# Nanobody substitutions against a DUF6881 domain-containing protein

The target is a DUF6881 domain-containing protein from Pseudomonadota.

Target sequence: MNFIRVNWKHDLPSEPTTIYSEVDDSGWELRKVEVFANGAMGYASKLKSAGGTGLSKEPLPSLNEIAIDPQFDPVVISPDDFERIWKTAAS

Starting nanobody, numbered sequentially along the chain: QVKLEESGGGLVQAGGSLRLSCAASGRGLSSLNFGWFRQTPGKERELVAAINWTGSSTHYADSVKGRFTISRDNAKSTVYLQMNSLKPEDTAVYYCAASYILRASEYWGPGTQVTVSS

A model of the two together, with the target as the first chain:
Amino acid sequence: MNFIRVNWKHDLPSEPTTIYSEVDDSGWELRKVEVFANGAMGYASKLKSAGGTGLSKEPLPSLNEIAIDPQFDPVVISPDDFERIWKTAAS
Amino acid sequence: QVKLEESGGGLVQAGGSLRLSCAASGRGLSSLNFGWFRQTPGKERELVAAINWTGSSTHYADSVKGRFTISRDNAKSTVYLQMNSLKPEDTAVYYCAASYILRASEYWGPGTQVTVSS
């Protein structure tokens, strides 16, 4: 089980600037929070979703693969860091 | 925002070849995964071929394996589907689709008709 945060450098108005993911050992996304430039948040899990956010339909790439494109800045985060943003988005 | 436009469709006799192009415009195009899908009337859209954002991984439907080749030219922001040994069963509207890595949402082109006559 891994928790990751990806900052995404862009000026696209309809795409998130930060993506948080809870990922299982096979690379499948279990929960996701997307944060947009205006502070809006979307979230998704198997049971519920909001804000137009959806779980990936395929395993996520590794952090090293994501980092190949300098627009993305992936890091591993703690479970507690993920739970804080999850509670903010999904409350 | 990503805009996709397919081209290269048309009428071709069985055994012939076509090359479809998908021109992408917008930002972050190097971070897109691409796929070609096709749809015949009365059936659901099916995946034909896919290529990941680096071009290091490709995938093909069994029905086209060995006959179709997906490729990408990042300098031209264009994805290709080379279709060889075409069969009447390949007749469909072919759609280009793209998604940013990490995103579930997809961008779609308007489609191009391919008709293979016997």

All structures and outcomes described here are computed predictions, not laboratory measurements.

## Y100D

The binder's Y100, in CDR3, packs against the target's W8, L12 and E15. Replacing it with aspartate leaves the ranking essentially unchanged, and the starting design remains the parent sequence.

D100 only grazes W8. Elsewhere, the binder loses its salt bridge from R27 to the target's D11, while gaining contacts that include a hydrogen bond from S30 to the target's Q71. Such rearrangements may offset the missing ring.

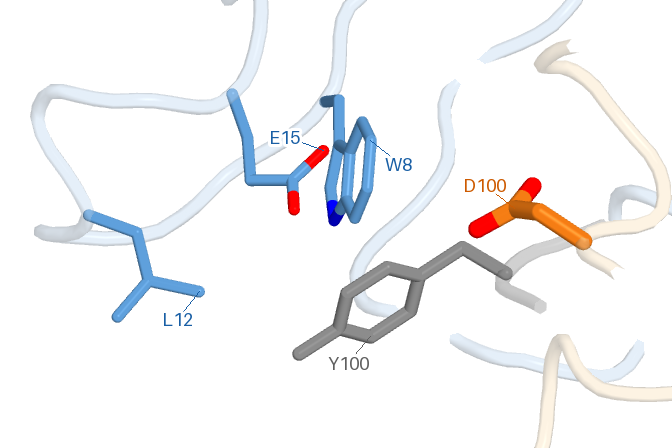
Y100D beside the target's W8, L12 and E15, with the old side chain gray, the new one orange and target residues blue, as in all close-ups. These views use one predicted model apiece and draw its polar contacts as dashes; the text follows the consensus of the predictions, so the two can differ.

## G28D + Y107K

The binder's G28, in CDR1, brushes the target's Q71, and Y107, in CDR3, hydrogen bonds to the target's E15. This variant comes out behind in the prediction and is dropped.

It cannot be placed on the target with confidence, so no contacts explain the result, and either substitution could be responsible.

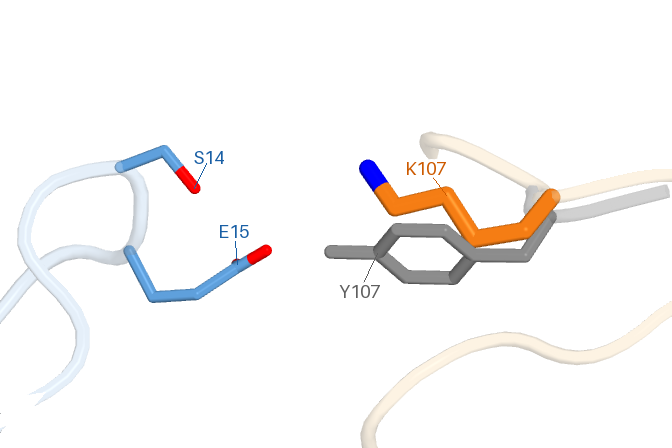
Y107K near the target's S14 and E15.

## R27T + Y107M

In CDR1, the binder's R27 packs against the target's D11 and L12 and forms a salt bridge with D11, while Y107 bonds to E15. With both replaced, the variant is expected to bind about as well as the parent sequence, which stays in place.

T27 still touches L12, and M107 has no stable partner. Neither the salt bridge nor the tyrosine's hydrogen bond appears essential.

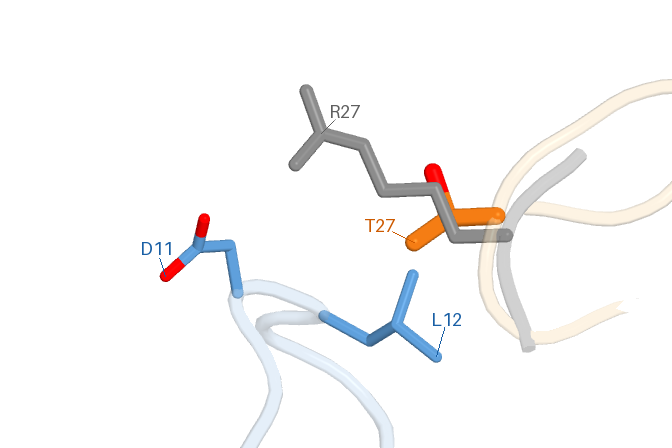
R27T beside the target's D11 and L12.

## S99K + A104V

Both positions lie in the binder's CDR3, where S99 makes no consistent target contact and A104 rests on the target's G54. The pair is predicted to stabilize the complex, and this variant becomes the parent sequence.

K99 lightly touches the target's E58, and V104 remains on G54. Valine may cover the exposed glycine backbone more fully, and lysine may benefit from the nearby negative charge, but their contributions cannot be separated.

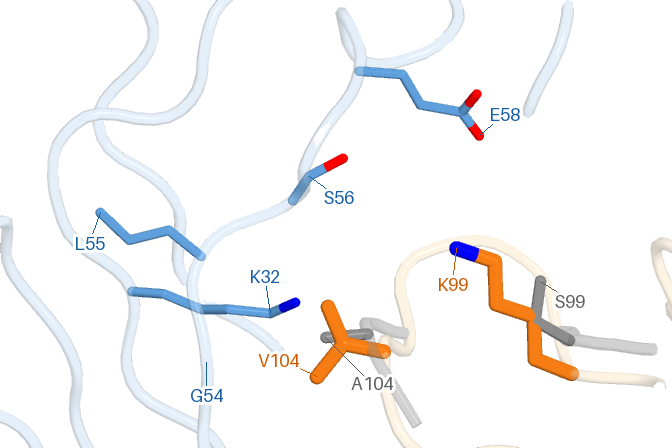
S99K + A104V with the target's K32, G54, L55, S56 and E58.

## R103K

The binder's R103, in CDR3, packs against the target's W8, P16 and E34 and forms salt bridges with E15 and E34. Lysine here ranks far lower, so arginine is kept.

The prediction no longer settles on a reliable binding arrangement. Since lysine is also positive, charge alone seems insufficient. Arginine's broad, flat guanidinium group can share hydrogen bonds between carboxylates and lie against an aromatic ring, a combination that lysine's compact amine probably cannot reproduce.

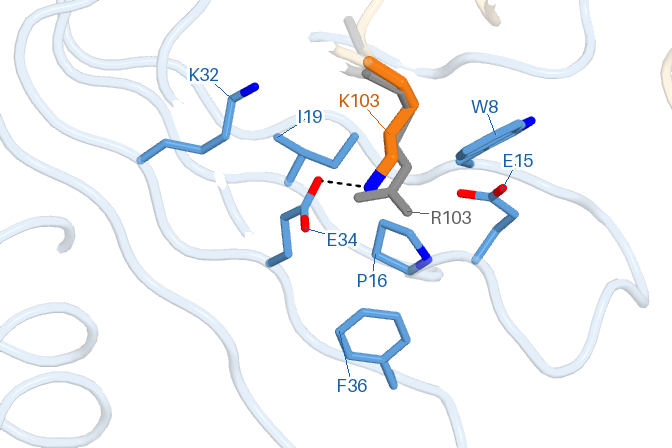
R103K among the target's W8, E15, P16, I19, K32, E34 and F36.

## W53S

In CDR2, the binder's W53 lies against the target's P61 and E65. The serine variant comes out ahead in the prediction and takes over as the parent sequence.

S53 hydrogen bonds to the target's D69, and the binder's I101 and L102 now reach P61. The binder's R27 trades packing on the target's D11 for a bond to its backbone, while S31 leaves the target's F72. Removing the bulky ring plausibly lets the loops settle differently, with a small hydroxyl well suited to the nearby carboxylate.

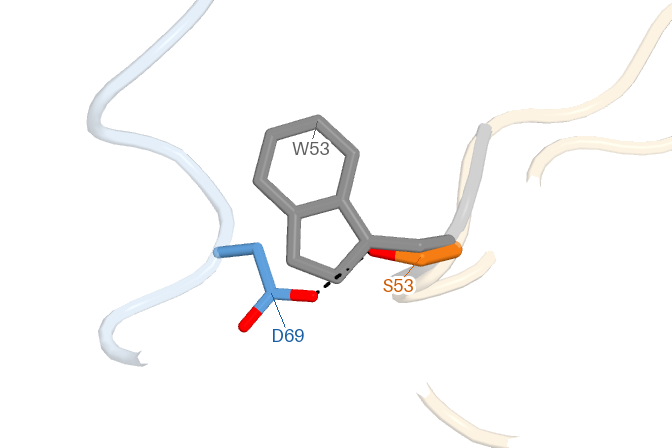
W53S near the target's D69, with the old binder superimposed on the new pose.

## Y100R + L102F

The binder's Y100 now packs on the target's W8 and E15. L102, also in CDR3, sits among the target's V6, I19, L60, P61 and I66 and makes a backbone hydrogen bond with K32. The variant is expected to be a much weaker binder and is discarded.

R100 adds a salt bridge to E15, and F102 keeps most of leucine's contacts, exchanging P61 for F72. However, the binder's S31 loses a hydrogen bond to the target's Q71, and I101 leaves I66. Phenylalanine may crowd the hydrophobic patch, although arginine could share the blame.

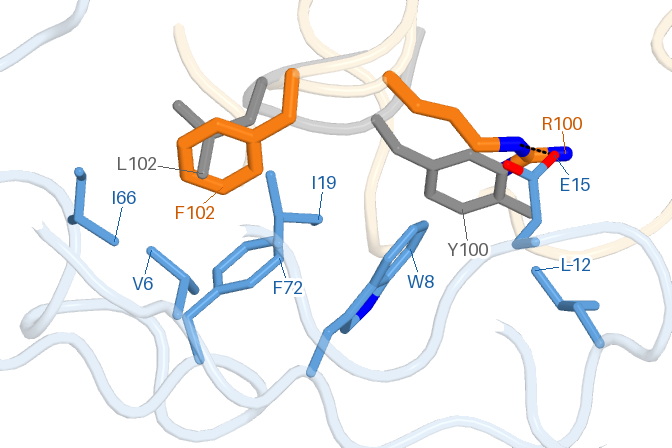
Y100R + L102F with the target's V6, W8, L12, E15, I19, I66 and F72.

## S31H

The binder's S31, in CDR1, hydrogen bonds to the target's Q71. Histidine at this position is predicted to destabilize the complex greatly, and serine stays.

H31 preserves the bond and adds packing against the target's H10 and Q71. Yet the binder's I101 loses the target's I66, and L102 loses P61. A larger residue in CDR1 may therefore shift CDR3 out of its favored position.

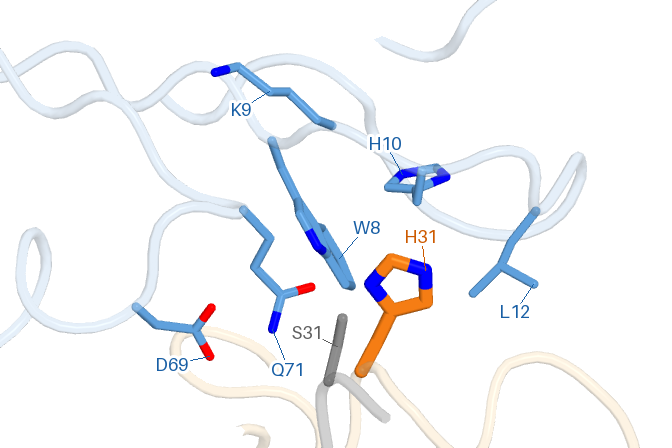
S31H near the target's W8, K9, H10, L12, D69 and Q71.

## G28I + Y100V

In the parent sequence, G28 makes only a glancing contact with the target's L12, and Y100 lies on W8 and E15. Together these substitutions rank far lower, and neither is retained.

I28 packs on W8 and L12, while V100 touches only W8. Hydrogen bonds disappear from the binder's R27, S31 and S53 to the target's D11 backbone, Q71 and D69, respectively. Because aspartate was tolerated at position 100 in the starting design, distortion of CDR1 by isoleucine is a reasonable, though untested, explanation.

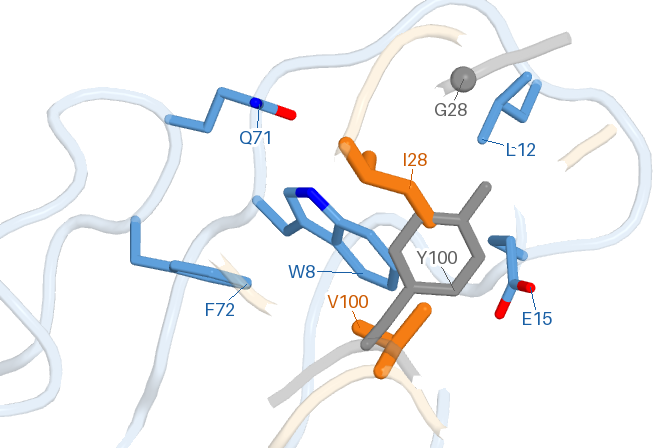
G28I + Y100V with the target's W8, L12, E15, Q71 and F72.

## T54D + R103L

The binder's T54, in CDR2, packs on the target's I68 and D69, while R103 bridges E15 and E34. This combination comes out far behind in the prediction and is set aside.

No dependable pose emerges. Leucine cannot form arginine's salt bridges, and an aspartate beside the target's D69 could be repelled. The earlier R103K result suggests that losing arginine might suffice.

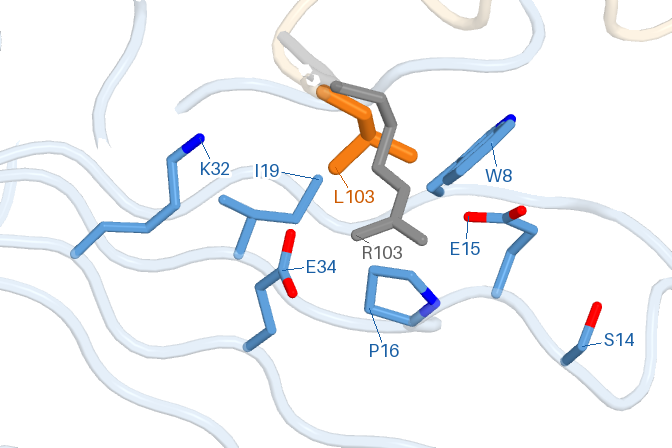
R103L among the target's W8, S14, E15, P16, I19, K32 and E34.

## S31K

Here lysine replaces the binder serine that hydrogen bonds to the target's Q71. A much weaker binder is expected, so the parent sequence is unchanged.

K31 packs against the target's H10 and Q71 without making that bond. As with histidine, the binder's I101 loses the target's I66. Since histidine keeps the bond and also fares badly, bulk is the likelier shared problem.

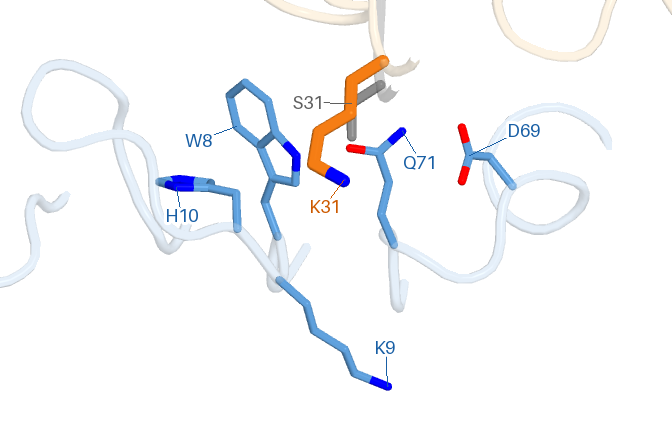
S31K near the target's W8, K9, H10, D69 and Q71.

## Y100N + L102F

The binder's Y100 contacts the target's W8 and E15, and L102 occupies the hydrophobic patch around V6, I19 and I66. Changing both is predicted to destabilize the complex severely, and the variant is dropped.

Its placement is too uncertain to interpret. Both variants containing F102 fare poorly, casting suspicion on the larger ring, but each also changes position 100.

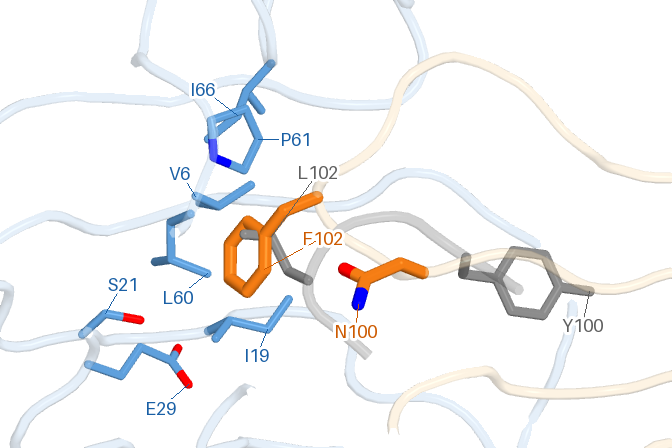
Y100N + L102F with the target's V6, I19, S21, E29, L60, P61 and I66.

## S56E + I101F

In CDR2, the binder's S56 skims the target's I68, while I101, in CDR3, packs on P61, I66 and F72. The variant ranks far below the parent sequence and is not kept.

E56 finds no lasting contact, and F101 touches the same residues as isoleucine. The binder's R27 loses the target's L12, and L102 loses P61. These modest changes do not fully explain the drop; ring bulk or added negative charge near an acidic surface could contribute.

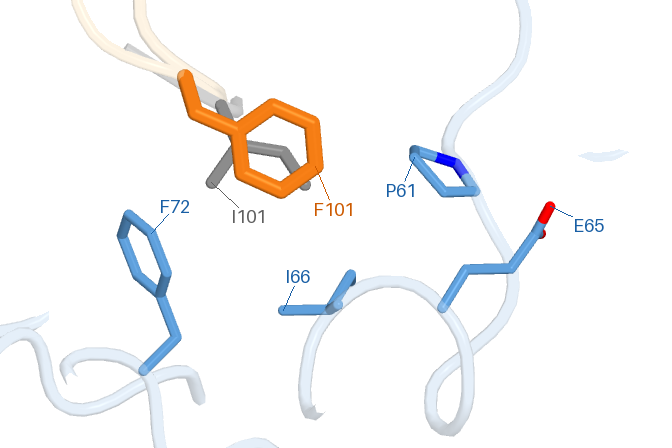
I101F beside the target's P61, E65, I66 and F72.

## S31R + S56R

The binder's S31 bonds to the target's Q71, and S56 sits at the edge of I68. With arginine at both positions, the design comes out far behind in the prediction, and both serines remain.

The model finds no convincing way to seat this variant. The result fits the poor tolerance for bulk at position 31, although R56 may also matter.

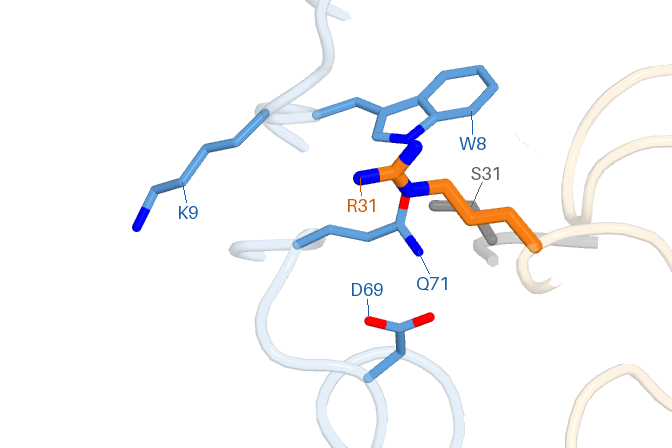
S31R near the target's W8, K9, D69 and Q71.

## I101Q + Y107F

The binder's I101 packs against the target's P61, I66 and F72, while Y107 now only brushes E15. This variant is expected to be a stronger binder, and it becomes the parent sequence.

Q101 keeps the packing on I66 and F72 and adds a hydrogen bond to the I66 backbone, although neither it nor the binder's L102 now contacts P61. F107 has no persistent target contact. Glutamine may suit this site because its methylene groups pack while its amide reaches a polar backbone atom, but the gain belongs to the pair.

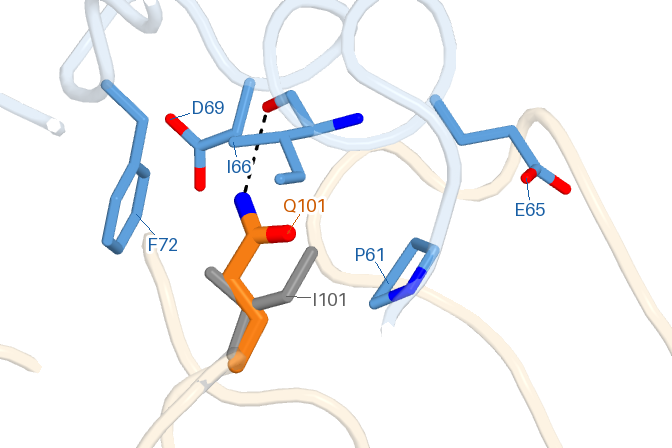
I101Q beside the target's P61, E65, I66, D69 and F72.

## S53R + R103S

The binder's S53 hydrogen bonds to the target's D69, and R103 pairs with E15 and E34. Swapping these residue types ranks far lower, and the parent sequence stands.

R53 forms a salt bridge with D69. S103 touches W8 and hydrogen bonds to E15, but both of arginine's salt bridges are gone. The binder's L102 also loses the target's I19 and its backbone bond with K32. A new ion pair in CDR2 apparently cannot compensate for a loosened CDR3.

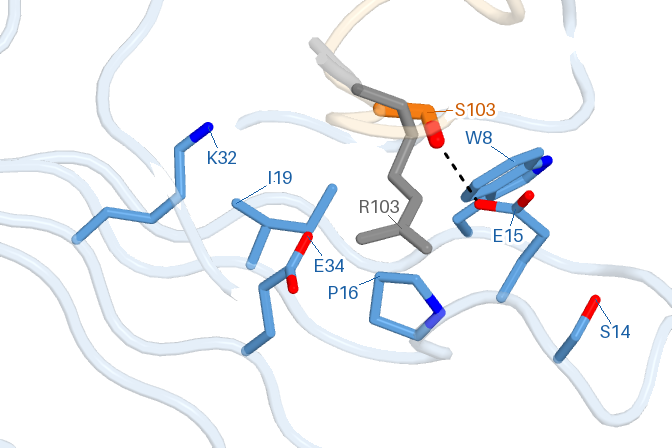
R103S among the target's W8, S14, E15, P16, I19, K32 and E34.

## The best design and what the target favors

The best design carries W53S + S99K + I101Q + A104V + Y107F. It ranks far higher than the starting design, with a confidently predicted interface.

Final sequence: QVKLEESGGGLVQAGGSLRLSCAASGRGLSSLNFGWFRQTPGKERELVAAINSTGSSTHYADSVKGRFTISRDNAKSTVYLQMNSLKPEDTAVYYCAAKYQLRVSEFWGPGTQVTVSS

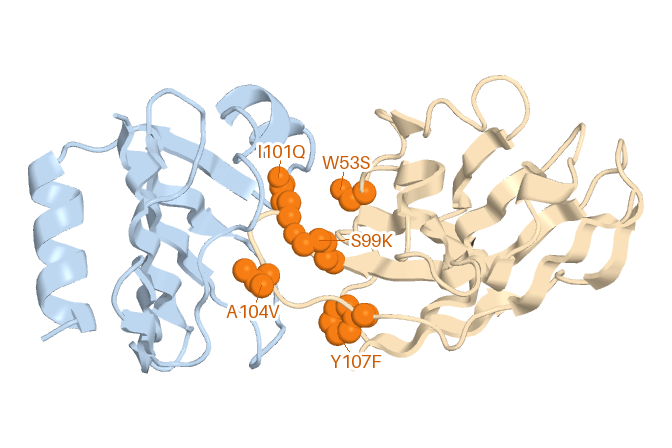
The final complex, with the target pale blue, the binder pale orange and side chains that differ from the start as orange spheres.

The predictions favor an interface centered on CDR3. The binder's position 103 needs arginine to join the target's E15 and E34 beside W8 and P16. Leucine suits position 102, packing on the target's V6, I19 and I66 while forming a backbone bond with K32. Glutamine at 101 combines packing with hydrogen bonding, and V104 covers the target's G54, though each was tested only alongside another substitution. Y100 lies on the target's W8, but its ring was dispensable in the starting design.

Around this core, the predictions favor small polar residues: the binder's S31 bonds to the target's D69 and Q71, S53 bonds to D69, and T54 rests on I68. Binder positions 27 and 107 appear more forgiving.

The clearest changes to avoid are replacing the binder's R103, even with lysine, and putting a bulky residue at 31. Phenylalanine at 101 or 102 and replacements of G28 are also suspect, on evidence from paired substitutions only. Throughout, a new local contact seems to offer little when it displaces the rest of the interface.